Client: My target is a YCII-related domain-containing protein from Cyanophyceae: MPWFVKIEEGKVDKPTFDQYVPAHKAYIQDLIAKGHKARTGYWAEQRGGMLLFEAASKEEAEAIVADDPLVKHGCVNYQLYEWRIVME

The starting binder is this nanobody: DVQLVESGGGLVQPGGSLRLSCVASGFTFSRYEMGWVRQAPGKGLEWVSEIFDNGRTYYADSVKGRFAISRDNAKNTLYLQMNRLKPEDTAVYYCARGEYYDPEKDYAGQGTQVTVSS

Here is the predicted structure of the unmutated complex.
Amino acid sequence: MPWFVKIEEGKVDKPTFDQYVPAHKAYIQDLIAKGHKARTGYWAEQRGGMLLFEAASKEEAEAIVADDPLVKHGCVNYQLYEWRIVME
Amino acid sequence: DVQLVESGGGLVQPGGSLRLSCVASGFTFSRYEMGWVRQAPGKGLEWVSEIFDNGRTYYADSVKGRFAISRDNAKNTLYLQMNRLKPEDTAVYYCARGEYYDPEKDYAGQGTQVTVSS
């Protein structure tokens, strides 16, 4: 399956962000359970992070990232890219 | 073991300044987001400020323009410069090590008392 990357920038202060972290973790666990091979992390340098995952199409990838509780509640801005691996 | 030891609190008049320090040990200080939270008498915890490993800072609206967070990674020390102090700033101030995506792993020190009174 194609790989996708969501690059995130945090928009909210820590108390607001922390409110939605449990829902976000459950969302990531569901992606892993469904075989999307999700990996998530955050930047050391600023608010925000990255979600790396497999999806069957760009349409599916867009639906996946739109369903993230952090996106739904306005906690992050993001850009979505298809990631094509050159070397491994 | 993780240890965060705050100091620099005290009694100060309105309009005064204080500089808080927090000495960290038991982890790679330079790799963590650090911050300050405070607890006023009879209130819950209030987030004050955070600083990322590259020095980028964020502030609560109530302190923006008056407080300045900084870090010295060579000394494993976090600072909070507090200027134009108000009675509303009276609280125990805690140094915190944060996890952006995992607040259950946040760790705080014992706190240092700041009292702003005439």

Where do they meet?

Consultant: The structures and the effects of swaps all come from computation, with no experimental measurement. Numbering runs sequentially along each chain, without an antibody scheme.

The binder's CDR2 region lies along a target loop, A44 to R47, with binder E50 forming a salt bridge to R47. CDR3 covers target strand residues E8 and Y42 and a helical stretch bearing K14, F17, D18, V21 and K25. Binder framework residue W47 rests against target D13 and P15.

Client: Should I prioritize D53M when choosing which binders to make?

Consultant: Yes, predicted binding rises, and this becomes the working design. In CDR2, D53 touches target A44 and shares a backbone hydrogen bond with it, but sits near the negative charge of target E45. Methionine keeps the packing, though not the hydrogen bond. Relief of charge repulsion is the likely benefit.

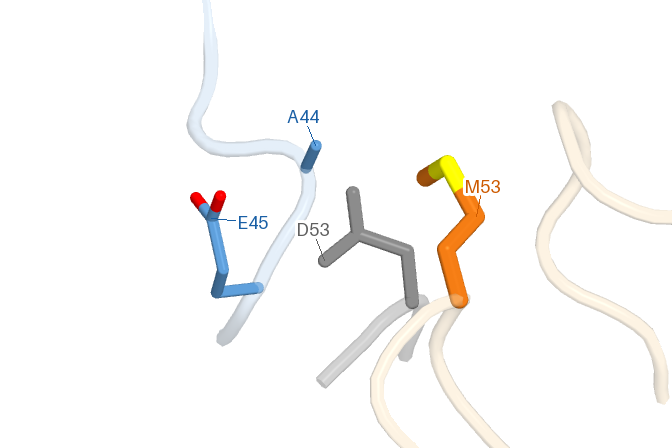
D53M beside target A44 and E45, with the old side chain gray, the new one orange and target residues blue. These views use one predicted model apiece and draw its polar contacts as dashes; the text counts only contacts that most of the models share.

Client: Does Y100M strengthen or weaken the modelled complex?

Consultant: It weakens it greatly in the prediction, so Y100 stays. This CDR3 tyrosine lies against target F17, Y42, R47 and G48, whereas methionine reaches only the first two. Binder Y101 gains a backbone hydrogen bond to target K25, but that apparently cannot replace contact with the loop.

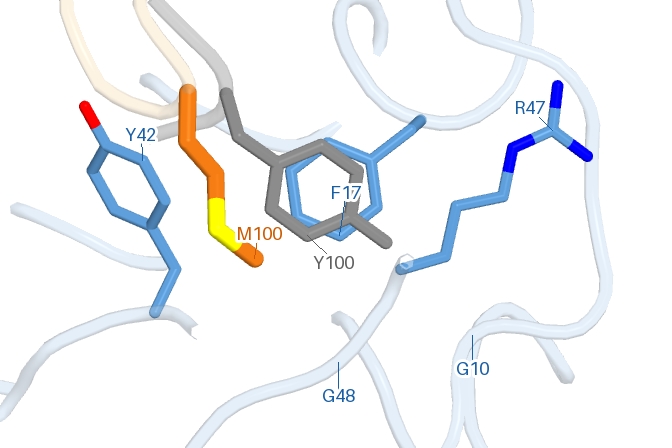
Y100M among target F17, Y42, R47 and G48.

Client: Does Y58F leave predicted binding unchanged?

Consultant: No, it is expected to go down, and Y58 stays. At the edge of CDR2, this tyrosine leans on target R47, while phenylalanine makes no lasting contact. Only the hydroxyl is removed. Since Y58 hydrogen-bonds to the R47 backbone in the starting model, that group may help seat the ring.

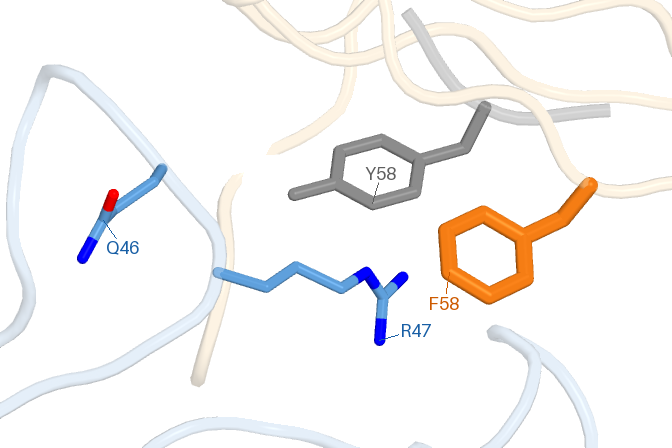
Y58F next to target Q46 and R47.

Client: Does D106A compromise recognition of the target?

Consultant: Yes, predicted recognition suffers, so the swap is dropped. D106, late in CDR3, forms a salt bridge with target K14 while lying near target D18. Alanine engages neither. The bridge seems worth more than relief from the nearby like charge, even with binder Y58 regaining its hydrogen bond to target R47.

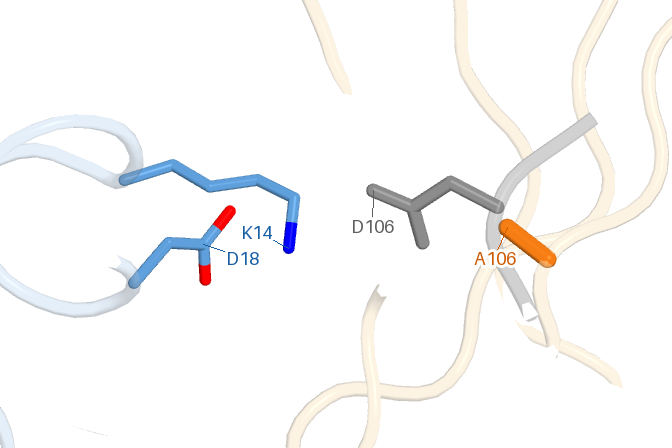
D106A with target K14 and D18.

Client: I only have budget for variants expected to improve binding. Does Y58W qualify?

Consultant: It doesn't; computed binding drops sharply. Tryptophan keeps the tyrosine's contact with target R47 and adds target V12, so the contacts alone don't explain the loss. The larger ring may fit awkwardly, and the working design keeps Y58.

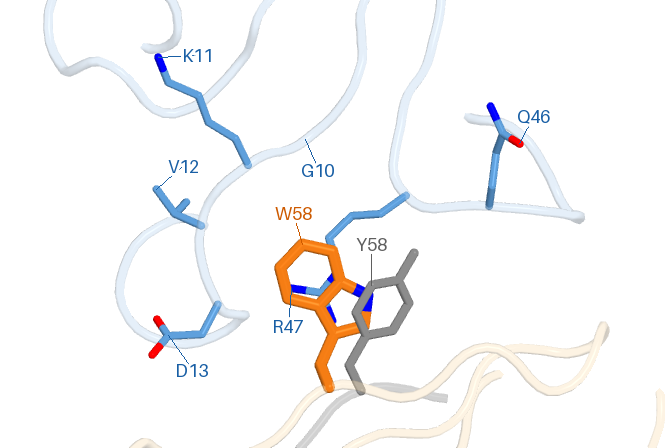
Y58W near target V12, D13, Q46 and R47.

Client: Does E99S make this a better or a worse binder?

Consultant: Neither; it is predicted to stay comparable, and E99 remains. This CDR3 glutamate only grazes target K14 and Y42 in the working design. Serine makes a backbone hydrogen bond to K14 and a hydrogen bond to Y42. Elsewhere, binder Y100 picks up target G10 while binder W47 loses target K14, so gains and losses may cancel.

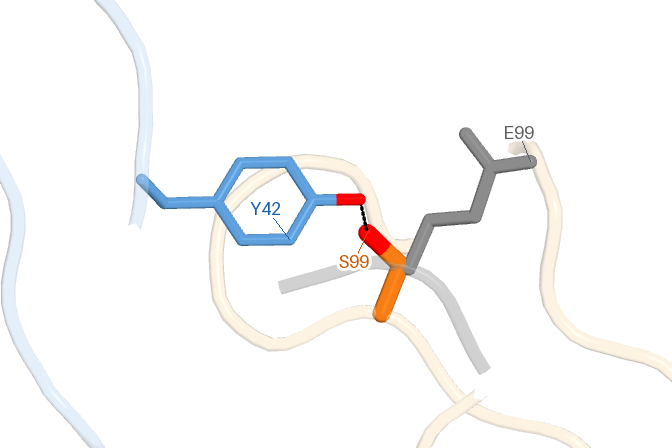
E99S beside target Y42.

Client: Should Y58E be a priority?

Consultant: No, deprioritize it; predicted binding falls steeply. Where tyrosine rests on target R47, the glutamate variant cannot be placed reliably. An acid near arginine might suggest a salt bridge, but nothing here supports one, and any structural explanation is uncertain.

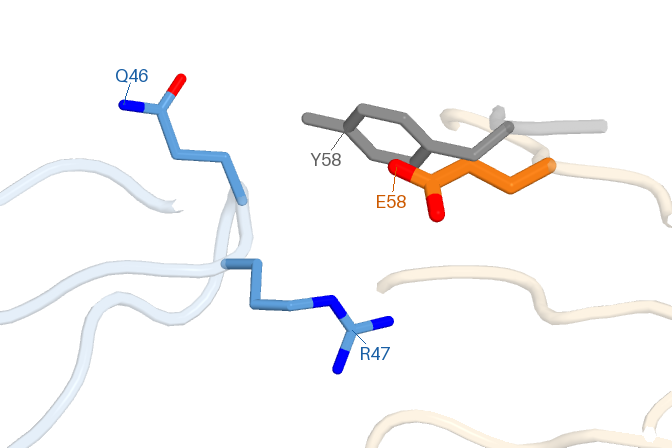
Y58E with target Q46 and R47.

Client: Does Y58D strengthen or weaken the complex?

Consultant: It is predicted to weaken it severely, so Y58 stays. This variant also has no trustworthy bound arrangement. With both acids faring badly, I infer that opposite charge is no substitute for the tyrosine's fit against target R47.

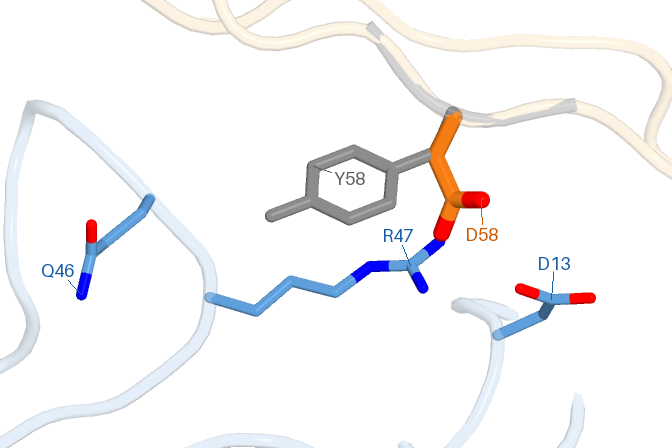
Y58D laid onto the earlier design's pose, with target D13, Q46 and R47.

Client: Is binding expected to stay the same with Y100W?

Consultant: No, computed binding goes down, and Y100 is kept. Tryptophan retains target F17, Y42 and R47 and adds D13 and K14, but loses G48. Binder E99 gains a backbone hydrogen bond to target K14 as binder W47 loses touch with it. Holding on to R47 may be why this costs less than methionine, yet touching more residues does not ensure a better fit.

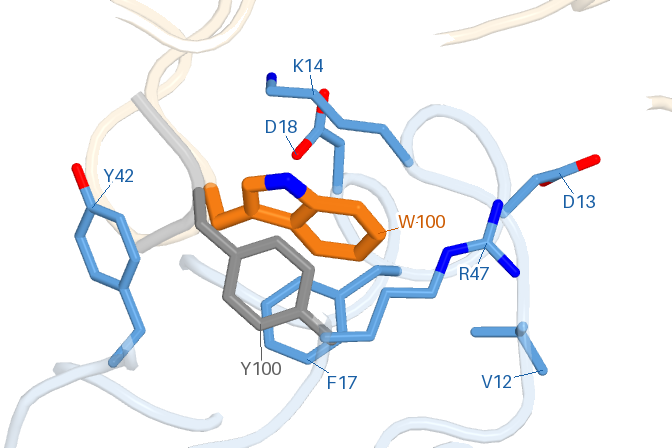
Y100W among target D13, K14, F17, Y42 and R47.

Client: Does Y100F compromise recognition?

Consultant: Yes, modelled recognition is badly compromised, so it is set aside. Phenylalanine keeps target F17 and Y42 but loses R47 and G48. Binder W47 also loses target K14, while binder Y101 gains a backbone hydrogen bond to target K25. As the ring is unchanged, the tyrosine's hydroxyl appears to supply the reach to the target loop.

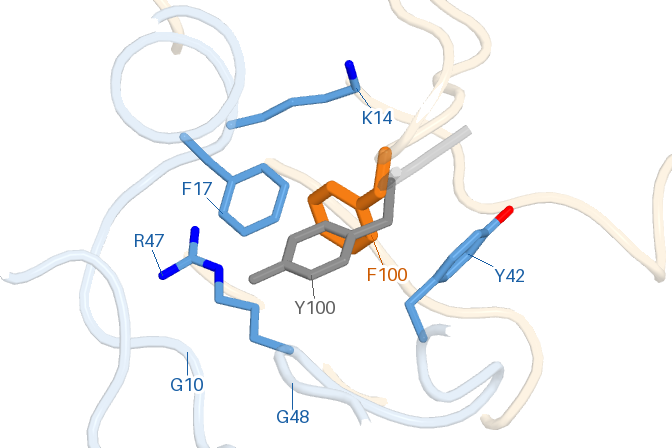
Y100F with target K14, F17, Y42, R47 and G48.

Client: Does Y100T qualify for my budget?

Consultant: It doesn't; expected binding goes far down. Threonine still meets target F17 and Y42, but not R47 or G48. It has a hydroxyl, though presumably on too short a side chain to put it where tyrosine does.

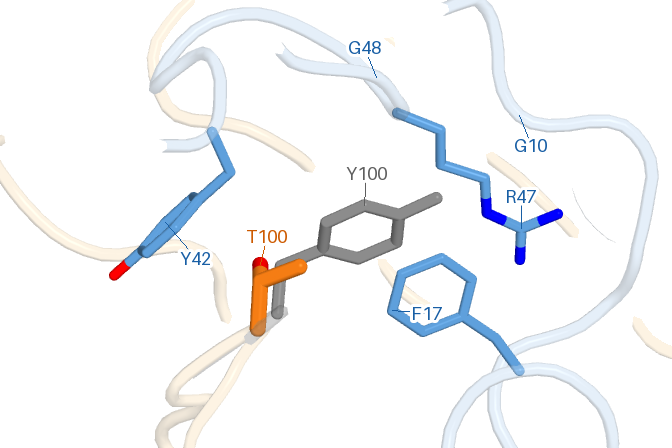
Y100T amid target F17, Y42, R47 and G48.

Client: Is the binder better or worse with Y101R?

Consultant: Better, by prediction, and this step adds R101 to the working design alongside M53. In CDR3, Y101 hydrogen-bonds to target E8 and contacts F17, H24, G41, Y42 and L70. Arginine keeps F17 and Y42, forms a salt bridge with E8 and hydrogen-bonds to target T40. Its long stem can pack while its charged tip pairs with the acid, which seems to outweigh the lost contacts.

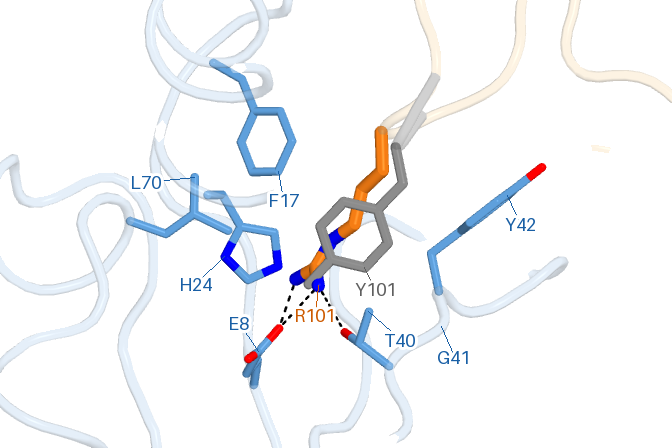
Y101R surrounded by target E8, F17, H24, T40, Y42 and L70.

Client: Should I put N54S high on my list?

Consultant: Yes, predicted binding rises, and S54 joins the working design. At this CDR2 position, both side chains touch target E45 and hydrogen-bond to its backbone. The differences lie nearby: binder M53 gains a backbone-to-backbone hydrogen bond with target A44, and binder R56 comes off target Q46. The smaller serine may let the two loops settle together more comfortably.

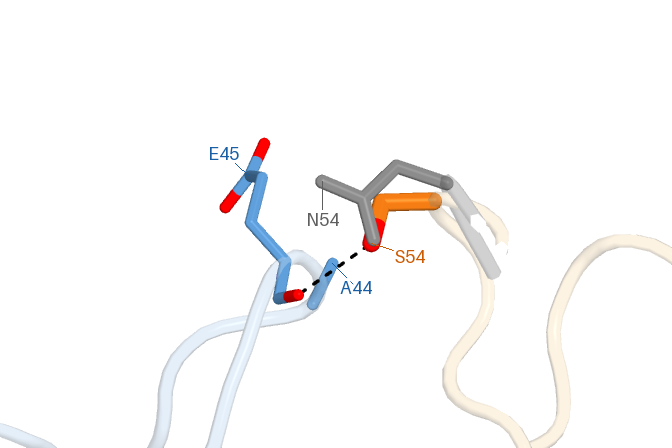
N54S beside target A44 and E45.

Client: Is the complex stronger or weaker with Y58V?

Consultant: Much weaker in the prediction, so Y58 remains. The tyrosine now both lies against target R47 and hydrogen-bonds to its backbone, while the valine variant has no dependable placement. A short, branched side chain probably cannot provide either interaction.

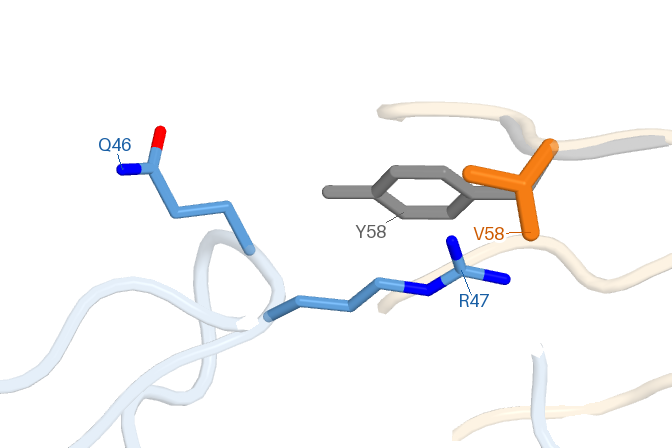
Y58V laid onto the earlier design's pose, with target Q46 and R47.

Client: Does E99M leave binding unchanged?

Consultant: Yes, computed binding is about the same, and the swap is not carried forward. E99 hydrogen-bonds to target Y42 at this step, whereas methionine only brushes Y42 and K14. Binder E33 takes up a hydrogen bond and packing with Y42, and binder Y100 bonds to the target G48 backbone. These neighbours may make up the difference.

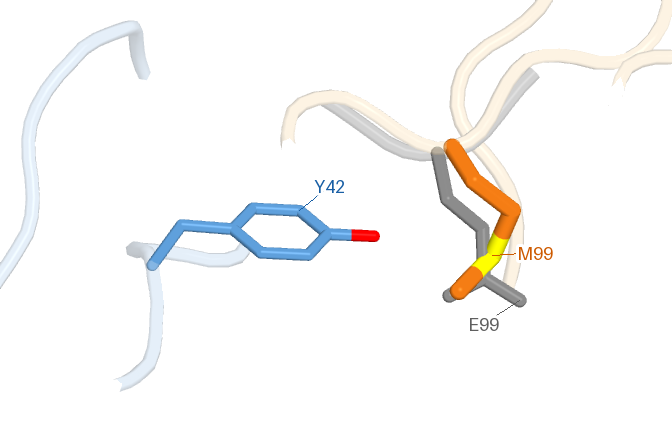
E99M next to target Y42.

Client: Does recognition suffer with Y100G?

Consultant: Yes, it is predicted to suffer heavily, and Y100 stays. Without a side chain, the packing against target F17, Y42, R47 and G48 gives way to faint contact with K14, D18 and Y42. Binder M53 and Y58 also lose their hydrogen bonds to the target loop, although M53 gains contact with target E45. This suggests Y100 helps position the wider interface.

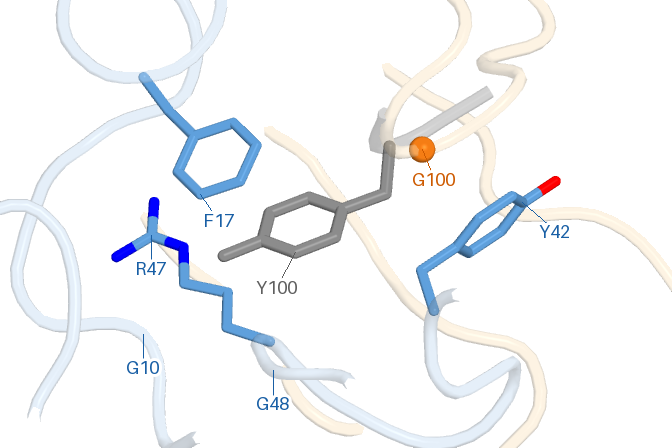
Y100G with target F17, Y42, R47 and G48.

Client: Does R101W earn a place in the budget?

Consultant: It doesn't; modelled binding goes down, so R101 is kept. Tryptophan lies against target K25, T40 and Y42, but gives up the E8 salt bridge, the T40 hydrogen bond and the F17 contact. Binder E99 loses its bond to target Y42, while binder R56 returns to target Q46. Tyrosine and arginine both engage E8, and bulk alone seems a poor replacement.

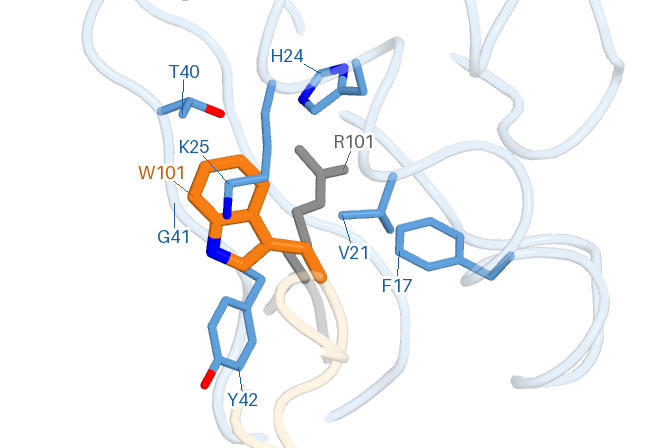
R101W among target F17, K25, T40 and Y42.

Client: Does P103D give a better or a worse binder?

Consultant: A far worse one, as predicted, so P103 stays. This CDR3 proline sits against target D18 and V21, while aspartate merely skims target K25. Binder D106 also loses its salt bridge to target K14 and its proximity to D18, though binder M53 gains contact with target E45. Repulsion from D18, loss of proline's rigidity, or both may shift CDR3 away from the helix.

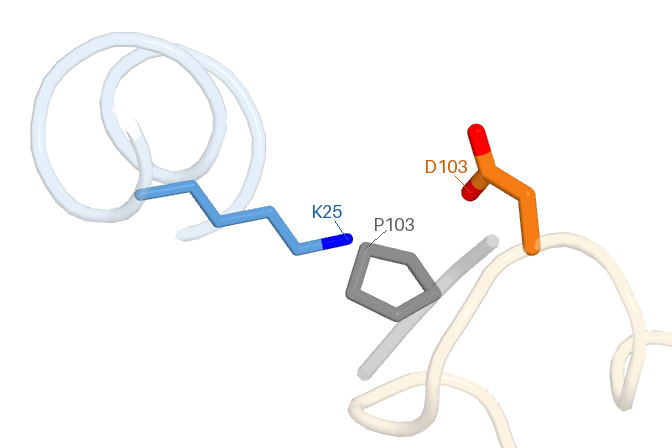
P103D near target K25, with the old binder laid onto the new pose.

Client: Which design comes out best overall?

Consultant: The one carrying D53M+N54S+Y101R, which is predicted to bind far better than the start and has a confidently modelled interface: DVQLVESGGGLVQPGGSLRLSCVASGFTFSRYEMGWVRQAPGKGLEWVSEIFMSGRTYYADSVKGRFAISRDNAKNTLYLQMNRLKPEDTAVYYCARGEYRDPEKDYAGQGTQVTVSS

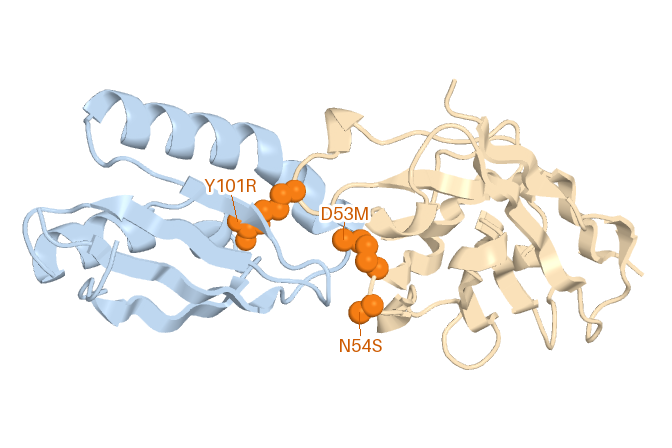
The whole final complex, with the target pale blue, the binder pale orange and the side chains changed by D53M+N54S+Y101R as orange spheres.

Client: What does this target want from a binder?

Consultant: The predictions favor tyrosine at binder positions 58 and 100. Y58 holds target R47, and Y100 spans from target F17 and Y42 to R47 and G48. Every replacement tried at either position does worse, including the other aromatics.

They also favor matched charges: binder R101 with target E8, and binder D106 with target K14. Along target A44 and E45, they prefer uncharged methionine at binder position 53 and small, polar serine at 54. Proline at 103 suits the helix surface at target D18 and V21. Binder W47 and F52 add packing, and E50 and D102 form salt bridges to target R47 and K25, though no swap tests those roles. Binder position 99 accepts serine or methionine with little predicted change.

The predictions argue against acids at binder positions 53, 58 and 103, against removing the charge at 106, and against trading a well-placed polar group for tryptophan's bulk at 58, 100 or 101.